Interviewer: The target is a bacterial histidine kinase: MDEASIAAAILSGPDAIIAADRDGVVTFWNAGAQRIFGFTAEQAVGESLDLIIPERLRARHWAGWKQVMATGQSRYGTGDLLAVPALRQDGTRISVEFTIHPLRDENGDMAGFAATLRDVTARFEETRQLRRQLAALS

The starting design is an 88-residue minibinder: QELNIEDLSFEEMDRILDEVERRIREEFGESGSELFNNGQIFKLLSLIYYYLAAVGRTNEDFLDALRSFVKNESDARKIFRIFESVLQ

Predicted complex (target, then binder):
């Protein structure tokens, strides 16, 4: 089994995968991303990541993005699992859990990020309901 | 004292995150510390979002996560106190 066959299976699989360039413009958007966010690849590729970022978070996101691209130092993709609010195409608020990986060009310079993502909205709501039930019993 | 986060709505969580960010930038941003550049603030707020949104953790677990993030006991305790005060 070669690496190209494994990569093709993962990229076409059910897990949500996106990539964006240095400017935060979407370059890859698989079927999993369409399921989670609602946008098709044709709608998302070529657009800013703003399409899934709630407006109040955009300044924070882009300030962090700019810092990473300028320094070439990424604290993302250290194995830490990150969670943020996000928006579907229809405006629905969801919680997404993700890891990101730097993309580097042939010179080793930052070219963007790839991410794997999961919609954890239902899991987070279930955990909160269980915690409320436990607190009420004490 | 344990923080009571079980009843927070998403709107309340968003308000808390915004206020915590503001106070962290006031407390640490003037120092010019590289520990709190914009990428690190994003990661810190993601950690806080996990704690608020659903991952059941004690105050001790949260403080330990802050310690691991900043690698400085004094800064971790300052962030924890900011978080506590915003919840009050």
């Amino acid at each position: 089994m070669d690496e190209a066959s494994i990569a093709a299976a993962i990229l076409s699989g059910p897990d949500a995968i996106i990539a964006a360039d240095r400017d935060g413009v979407v370059t890859f958007w698989n079927a999993g991303a369409q399921r989670i966010f609602g946008f098709t690849a044709e709608q998302a590729v070529g657009e800013s990541l703003d399409l899934i970022i709630p407006e109040r978070l955009r300044a924070r996101h882009w300030a962090g993005w700019k810092q990473v691209m300028a320094t070439g130092q990424s604290r993302y993709g250290t194995g830490d699992l990150l969670a943020v609010p996000a928006l579907r195409q229809d405006g629905t608020r969801i919680s997404v859990e993700f890891t990101i990986h730097p993309l580097r060009d042939e010179n080793g310079d930052m070219a963007g990020f790839a991410a794997t993502l999961r919609d954890v909205t239902a899991r987070f709501e279930e955990t909160r309901q269980l915690r409320r039930q436990l607190a009420a019993l004490s | 004292q344990e923080l009571n986060i079980e009843d927070l709505s998403f709107e309340e969580m968003d308000r808390i995150l915004d206020e915590v960010e503001r106070r962290i930038r006031e407390e640490f941003g003037e120092s010019g510390s590289e520990l709190f550049n914009n990428g690190q603030i994003f990661k810190l707020l993601s950690l806080i979002y996990y704690y608020l949104a659903a991952v059941g953790r004690t105050n001790e677990d949260f403080l330990d996560a802050l310690r691991s993030f900043v690698k400085n006991e004094s800064d971790a305790r300052k962030i924890f106190r900011i978080f506590e005060s915003v919840l009050q």

Where do they meet?

Designer: The binder's second helix lies across the target's strand residues Leu82 to Pro85 and reaches its helical Phe124. The binder's first helix presents acidic side chains to the target's Arg56, Arg60 and Arg93. All structures and outcomes here are computed predictions, with nothing measured. Each variant is compared with the reference, the best design so far.

Interviewer: What happens when the binder changes phenylalanine 10 to methionine, glutamate 21 to serine and alanine 53 to glutamate?

Designer: It ranks worse, with no reliable placement. Serine cannot keep Glu21's salt bridge to the target's Arg60, and position 53 brings charge beside the target's Phe124. Either could contribute.

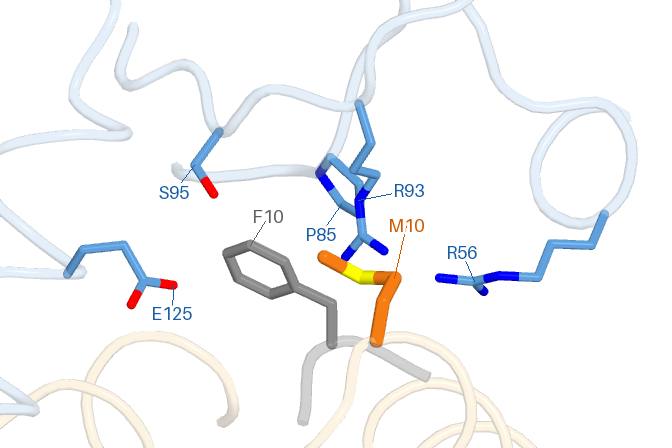
Phenylalanine 10 to methionine near the target's Arg93, with the old side chain gray, the new orange and target residues blue. Here and below, any dashes link polar atoms that lie close in one sampled model; the text counts only contacts that most of the models share.

Interviewer: And lysine 43 to phenylalanine, tyrosine 51 to alanine, alanine 53 to serine and valine 55 to leucine?

Designer: That ranks far worse, and its position is uncertain. Phenylalanine cannot replace Lys43's salt bridge with the target's Asp80, though the other mutations may matter too.

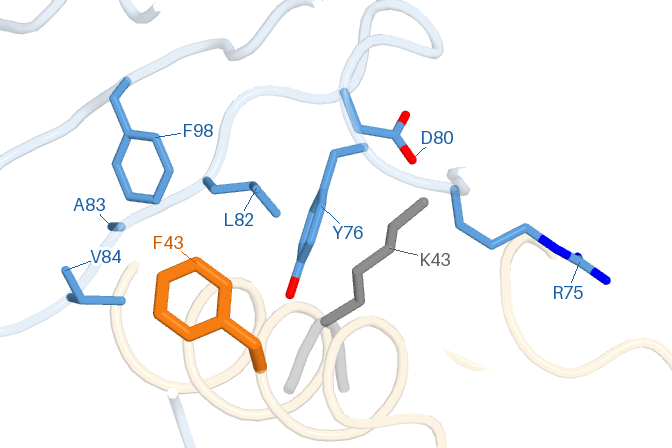
Lysine 43 to phenylalanine beside the target's Tyr76, Asp80 and Leu82.

Interviewer: What about glycine 39 to tryptophan with leucine 45 to isoleucine?

Designer: The pair ranks better and becomes the reference. Gly39 only grazes the target, whereas tryptophan spreads over the target's Gln67, Val68, Leu82 and Ile100. Position 45 rests against the target's Arg60 either way. Covering that largely hydrophobic patch is the likelier benefit, although neither mutation appears alone.

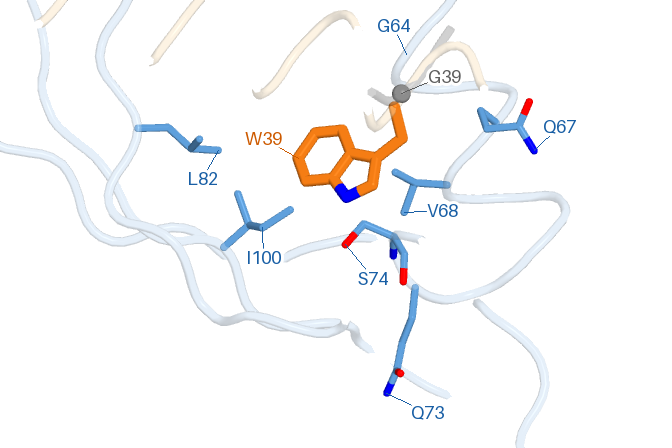
Glycine 39 to tryptophan among the target's Gln67, Val68, Leu82 and Ile100.

Interviewer: Next, glutamate 11 to serine, tryptophan 39 to histidine, tyrosine 49 to serine and tyrosine 50 to leucine?

Designer: Far worse, without a dependable docked structure. Three interface aromatics shrink together, probably sacrificing buried surface. In the reference, Tyr49 covers the target's Ala83 to Pro85 and hydrogen bonds to its Arg93 and Ser95.

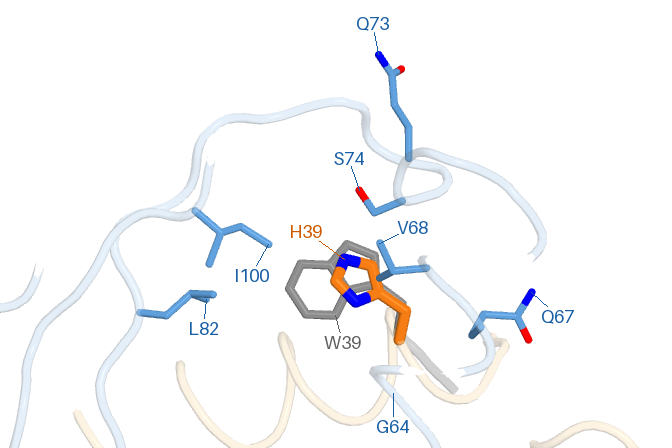
Tryptophan 39 to histidine near the target's Val68, Leu82 and Ile100.

Interviewer: How about glutamate 6 to isoleucine, serine 33 to alanine and tyrosine 49 to tryptophan?

Designer: This ranks far worse, and the prediction cannot place it confidently. Tryptophan is bulkier and lacks Tyr49's hydrogen-bonding hydroxyl, so it may fit poorly, but it is not the only change.

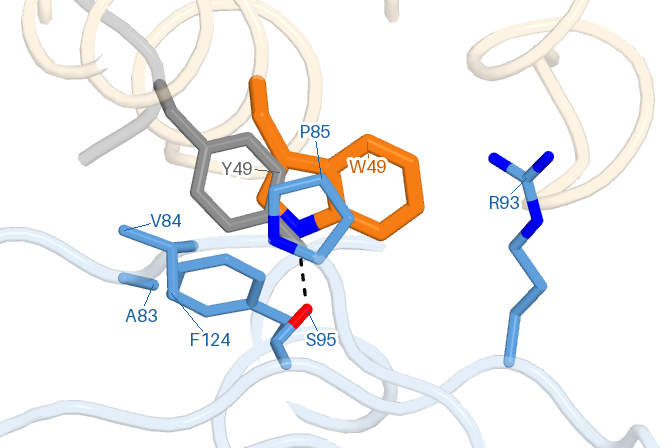
Tyrosine 49 to tryptophan beside the target's Pro85, Arg93 and Ser95.

Interviewer: Tyrosine 50 to tryptophan, together with alanine 53 to glutamate?

Designer: The ranking is far worse, with no trustworthy arrangement. Both original residues touch the target's Phe124, so added bulk or charge may disturb that contact.

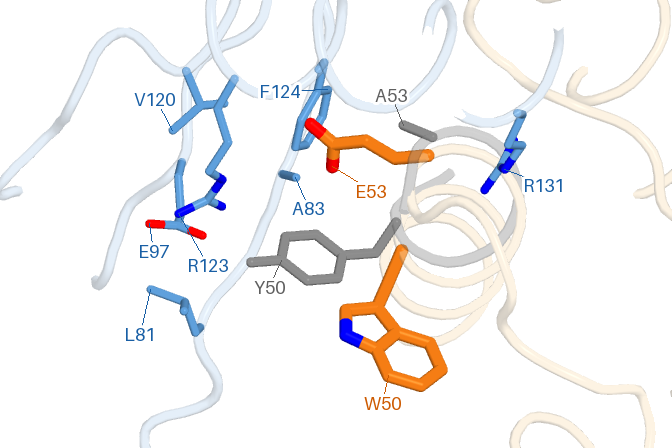
Tyrosine 50 to tryptophan and alanine 53 to glutamate around the target's Phe124.

Interviewer: What of glutamate 34 to lysine and serine 46 to arginine?

Designer: They rank far worse, leaving the docking unresolved. Glu34 has no steady target contact, but Ser46 nestles against the target's Leu82 and hydrogen bonds to its Ala83 backbone. Arginine is probably too large there.

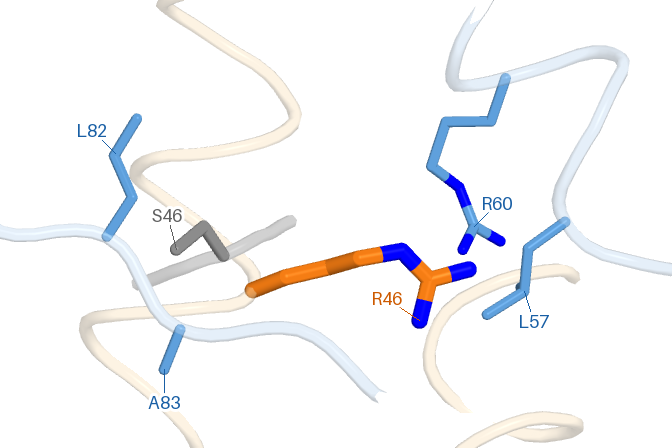
Serine 46 to arginine near the target's Leu82 and Ala83.

Interviewer: Consider phenylalanine 10 to asparagine, aspartate 14 to asparagine, glutamine 40 to arginine and phenylalanine 42 to tyrosine.

Designer: That variant ranks far worse and lacks a convincing fit. It removes the charge behind Asp14's salt bridge to the target's Arg93. It also adds a hydroxyl where Phe42 meets the target's Arg60, His61, Val84 and Phe98. The effects cannot be separated.

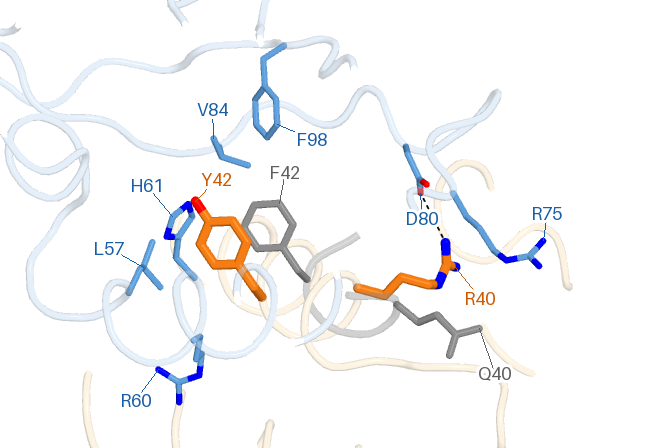
Phenylalanine 42 to tyrosine and glutamine 40 to arginine, with the target's His61, Arg75 and Phe98.

Interviewer: And glutamate 6 to proline alone?

Designer: It ranks better, giving a new reference. Proline gives up Glu6's contacts with the target's Arg131 and Ala135, while the neighboring Asp7 gains salt bridges to the target's Arg128 and Arg132. Proline restricts the backbone, which may help orient this loop.

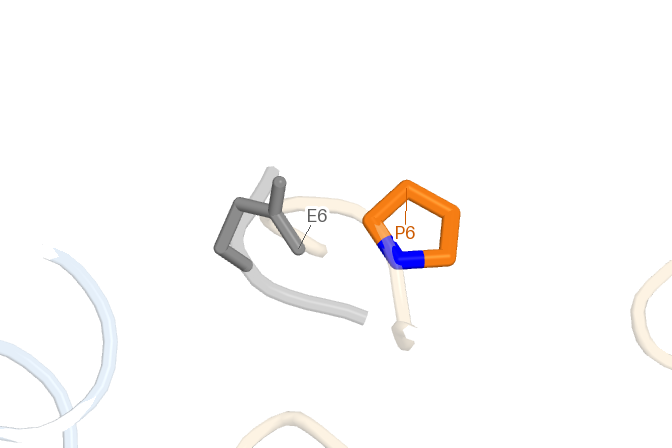
Glutamate 6 to proline, with no target residue close enough to draw.

Interviewer: Now phenylalanine 10 to aspartate, valine 55 to glycine and glycine 56 to methionine?

Designer: These rank better, and all are carried forward. Asp10 keeps phenylalanine's contact with the target's Arg93 and adds a salt bridge. In the loop after the second helix, Gly55 has only a glancing contact, like valine, while Met56 gains a backbone hydrogen bond with the target's Arg131. Charge pairing and loop adjustment could both help.

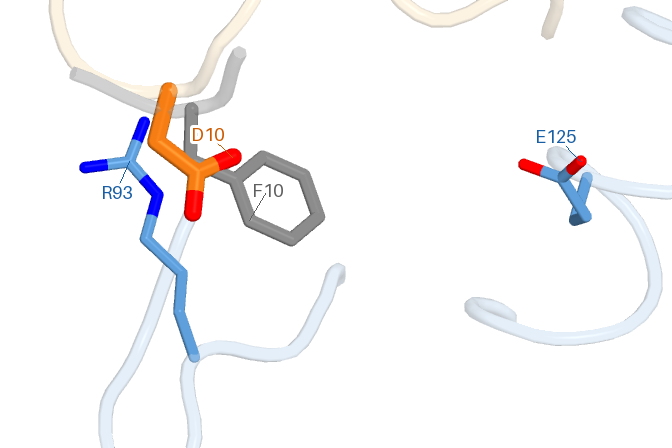
Phenylalanine 10 to aspartate beside the target's Arg93 and Glu125.

Interviewer: What follows from aspartate 18 to tryptophan and serine 46 to isoleucine?

Designer: A far worse ranking, and no credible placement. Tryptophan cannot form Asp18's salt bridges with the target's Arg56 and Arg60. Isoleucine replaces Ser46's hydroxyl with branched bulk, plausibly crowding the target's strand.

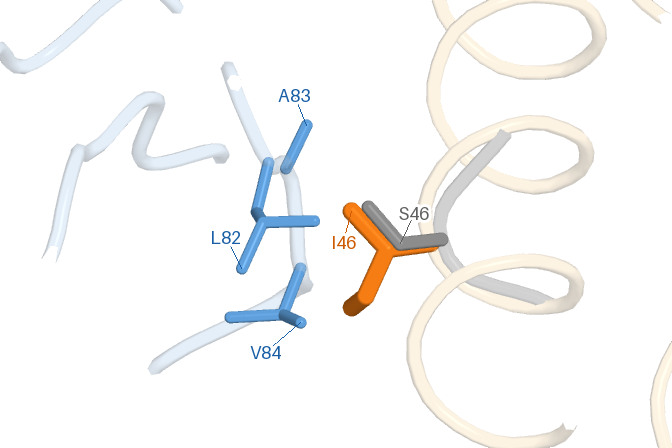
Serine 46 to isoleucine beside the target's Leu82, Ala83 and Val84.

Interviewer: Lysine 43 to valine by itself?

Designer: That ranks far worse. Lysine lies along the target's Leu82, whereas valine touches its Val84. The binder shifts, and Asp7 loses its salt bridge with the target's Arg132. Lysine's length or charge seems to help hold the alignment.

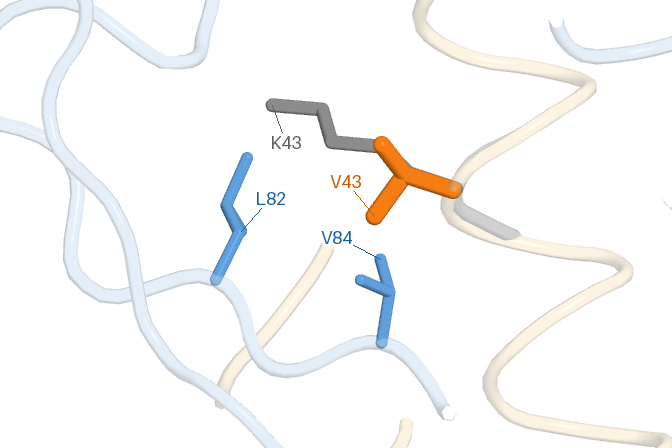
Lysine 43 to valine with the target's Leu82 and Val84.

Interviewer: And just aspartate 7 to asparagine?

Designer: It ranks far worse. The neutral amide loses the salt bridge to the target's Arg132 and finds no steady partner, and the binder docks differently. In this setting, the charge appears to anchor the loop.

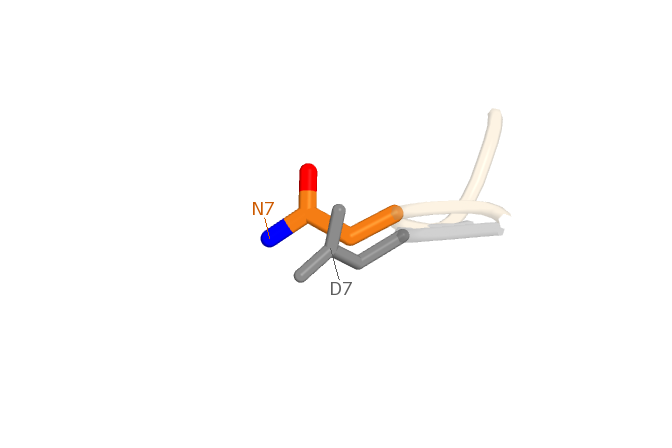
Aspartate 7 to asparagine, with no target residue within drawing range.

Interviewer: How do lysine 43 to tyrosine and alanine 53 to serine fare?

Designer: Together they rank far worse. Tyrosine keeps contact with the target's Leu82 and adds its Tyr76, but Phe42 loses the target's Phe98. Serine still touches the target's Phe124, without Ala53's backbone hydrogen bond to the target's Arg128. Those losses, or lysine's missing charge, may outweigh the added contact.

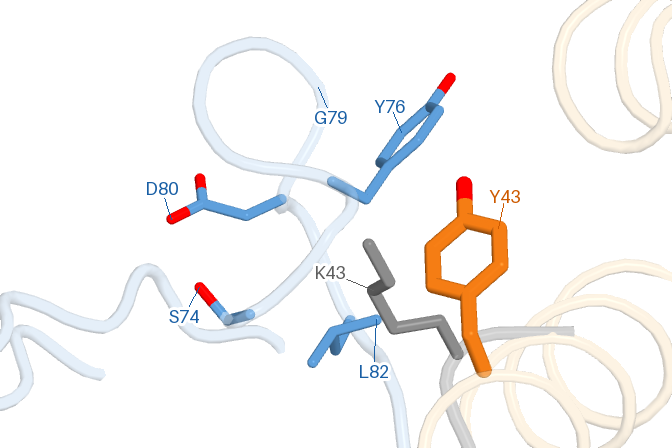
Lysine 43 to tyrosine near the target's Tyr76, Asp80 and Leu82.

Interviewer: What about aspartate 7 to asparagine, tyrosine 50 to lysine, arginine 57 to glutamate and serine 85 to glutamate?

Designer: This variant ranks better and takes over as the reference. Asn7 now hydrogen bonds to the target's Arg128. Lys50 only brushes the target's Ala83, Glu97 and Phe124, where tyrosine sits closely. Glu57 skims the target's Arg131, and Glu85 has no steady contact. Meanwhile, Ala54 gains backbone hydrogen bonds with the target's Arg128 and Arg131. The contacts don't fully explain the gain, but Asn7's effect evidently depends on the accompanying mutations.

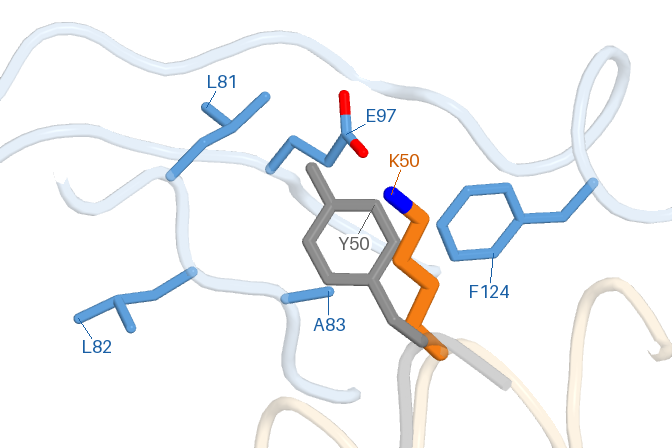
Tyrosine 50 to lysine beside the target's Ala83, Glu97 and Phe124.

Interviewer: Then glutamate 2 to arginine with asparagine 37 to serine?

Designer: Those rank worse. Arg2 newly reaches the target's Ala135 and Ser138. Ser37 hydrogen bonds to the target's Gln67, where asparagine rests, but Trp39 trades its packing against that glutamine for a backbone hydrogen bond. The lost packing may be the cost.

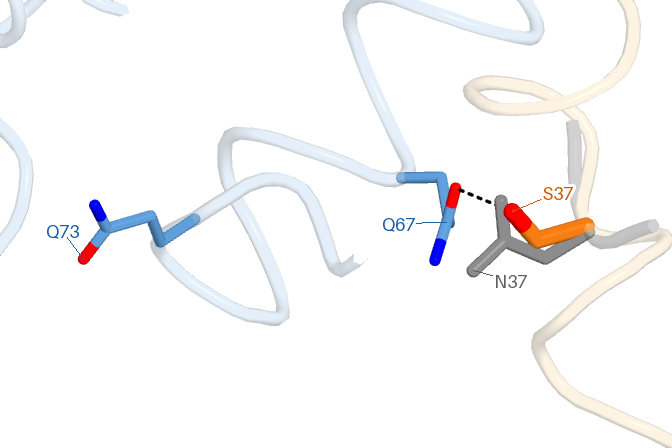
Asparagine 37 to serine near the target's Gln67 and Gln73.

Interviewer: And asparagine 37 to serine with asparagine 38 to proline?

Designer: This pairing ranks worse too. Proline preserves Asn38's contact with the target's Ala63, but Ser37 hardly reaches the target's Gln67, and Trp39 again loses its packing there. The repeat suggests that Asn37 supports this fit.

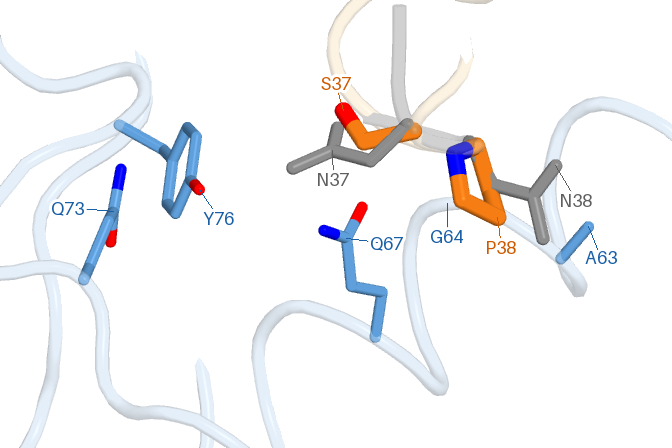
Asparagine 38 to proline and asparagine 37 to serine beside the target's Ala63 and Gln67.

Interviewer: What happens with glutamate 21 to tyrosine, asparagine 38 to tyrosine, alanine 54 to glutamate and glycine 55 to glutamate?

Designer: The variant ranks far worse. Tyr38 reaches the target's His61, Trp65 and Phe113, among others, and Glu54 and Glu55 pair with its Arg132 and Arg123, respectively. However, position 21 loses its salt bridge to the target's Arg60, Asp18 loses the one to the target's Arg56, and Asn37 and Trp39 slip off the target's Gln67. The new contacts apparently don't make up for those lost.

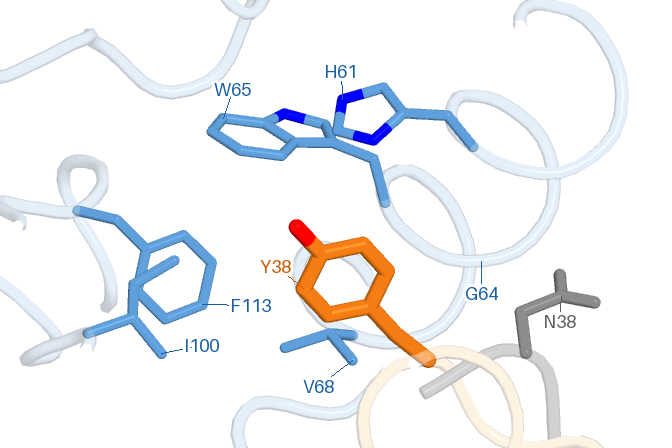
Asparagine 38 to tyrosine among the target's His61, Trp65 and Phe113.

Interviewer: Which design is best overall?

Designer: The reference that introduces Lys50. It ranks far better than the start and has a confidently predicted interface. It carries Pro6, Asn7, Asp10, Trp39, Ile45, Lys50, Gly55, Met56, Glu57 and Glu85: QELNIPNLSDEEMDRILDEVERRIREEFGESGSELFNNWQIFKLISLIYKYLAAGMETNEDFLDALRSFVKNESDARKIFRIFEEVLQ

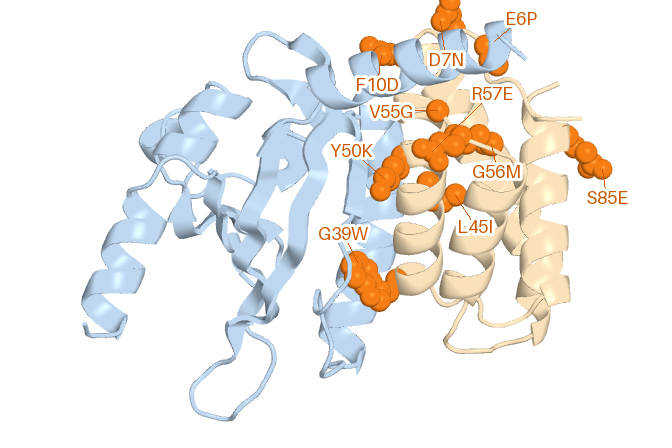
The final complex, target pale blue and binder pale orange, with side chains that differ from the start as orange spheres.

Interviewer: So what does this target want from a binder?

Designer: The predictions favor acidic residues at binder positions 14, 18 and 21, facing the target's Arg93, Arg56 and Arg60. Along the second helix, they favor Trp39 over the target's Val68, Leu82 and Ile100, Phe42 against its Val84 and Phe98, and Tyr49 beside its Pro85 and Ser95. Lys43 supplies a long, positive side chain that pairs with the target's Asp80 in the final design.

Small residues seem to suit the close approaches: Ser46 at the target's strand, and Ala53 and Ala54 at its Phe124. Pro6 is favored in the opening loop, and Asn37 beside the target's Gln67.

The predictions argue against replacing Lys43, enlarging Ser46, stripping the first helix's acids or neutralizing position 7 in isolation. Much of this evidence comes from combined mutations, so it says more about the overall pattern than about any single residue.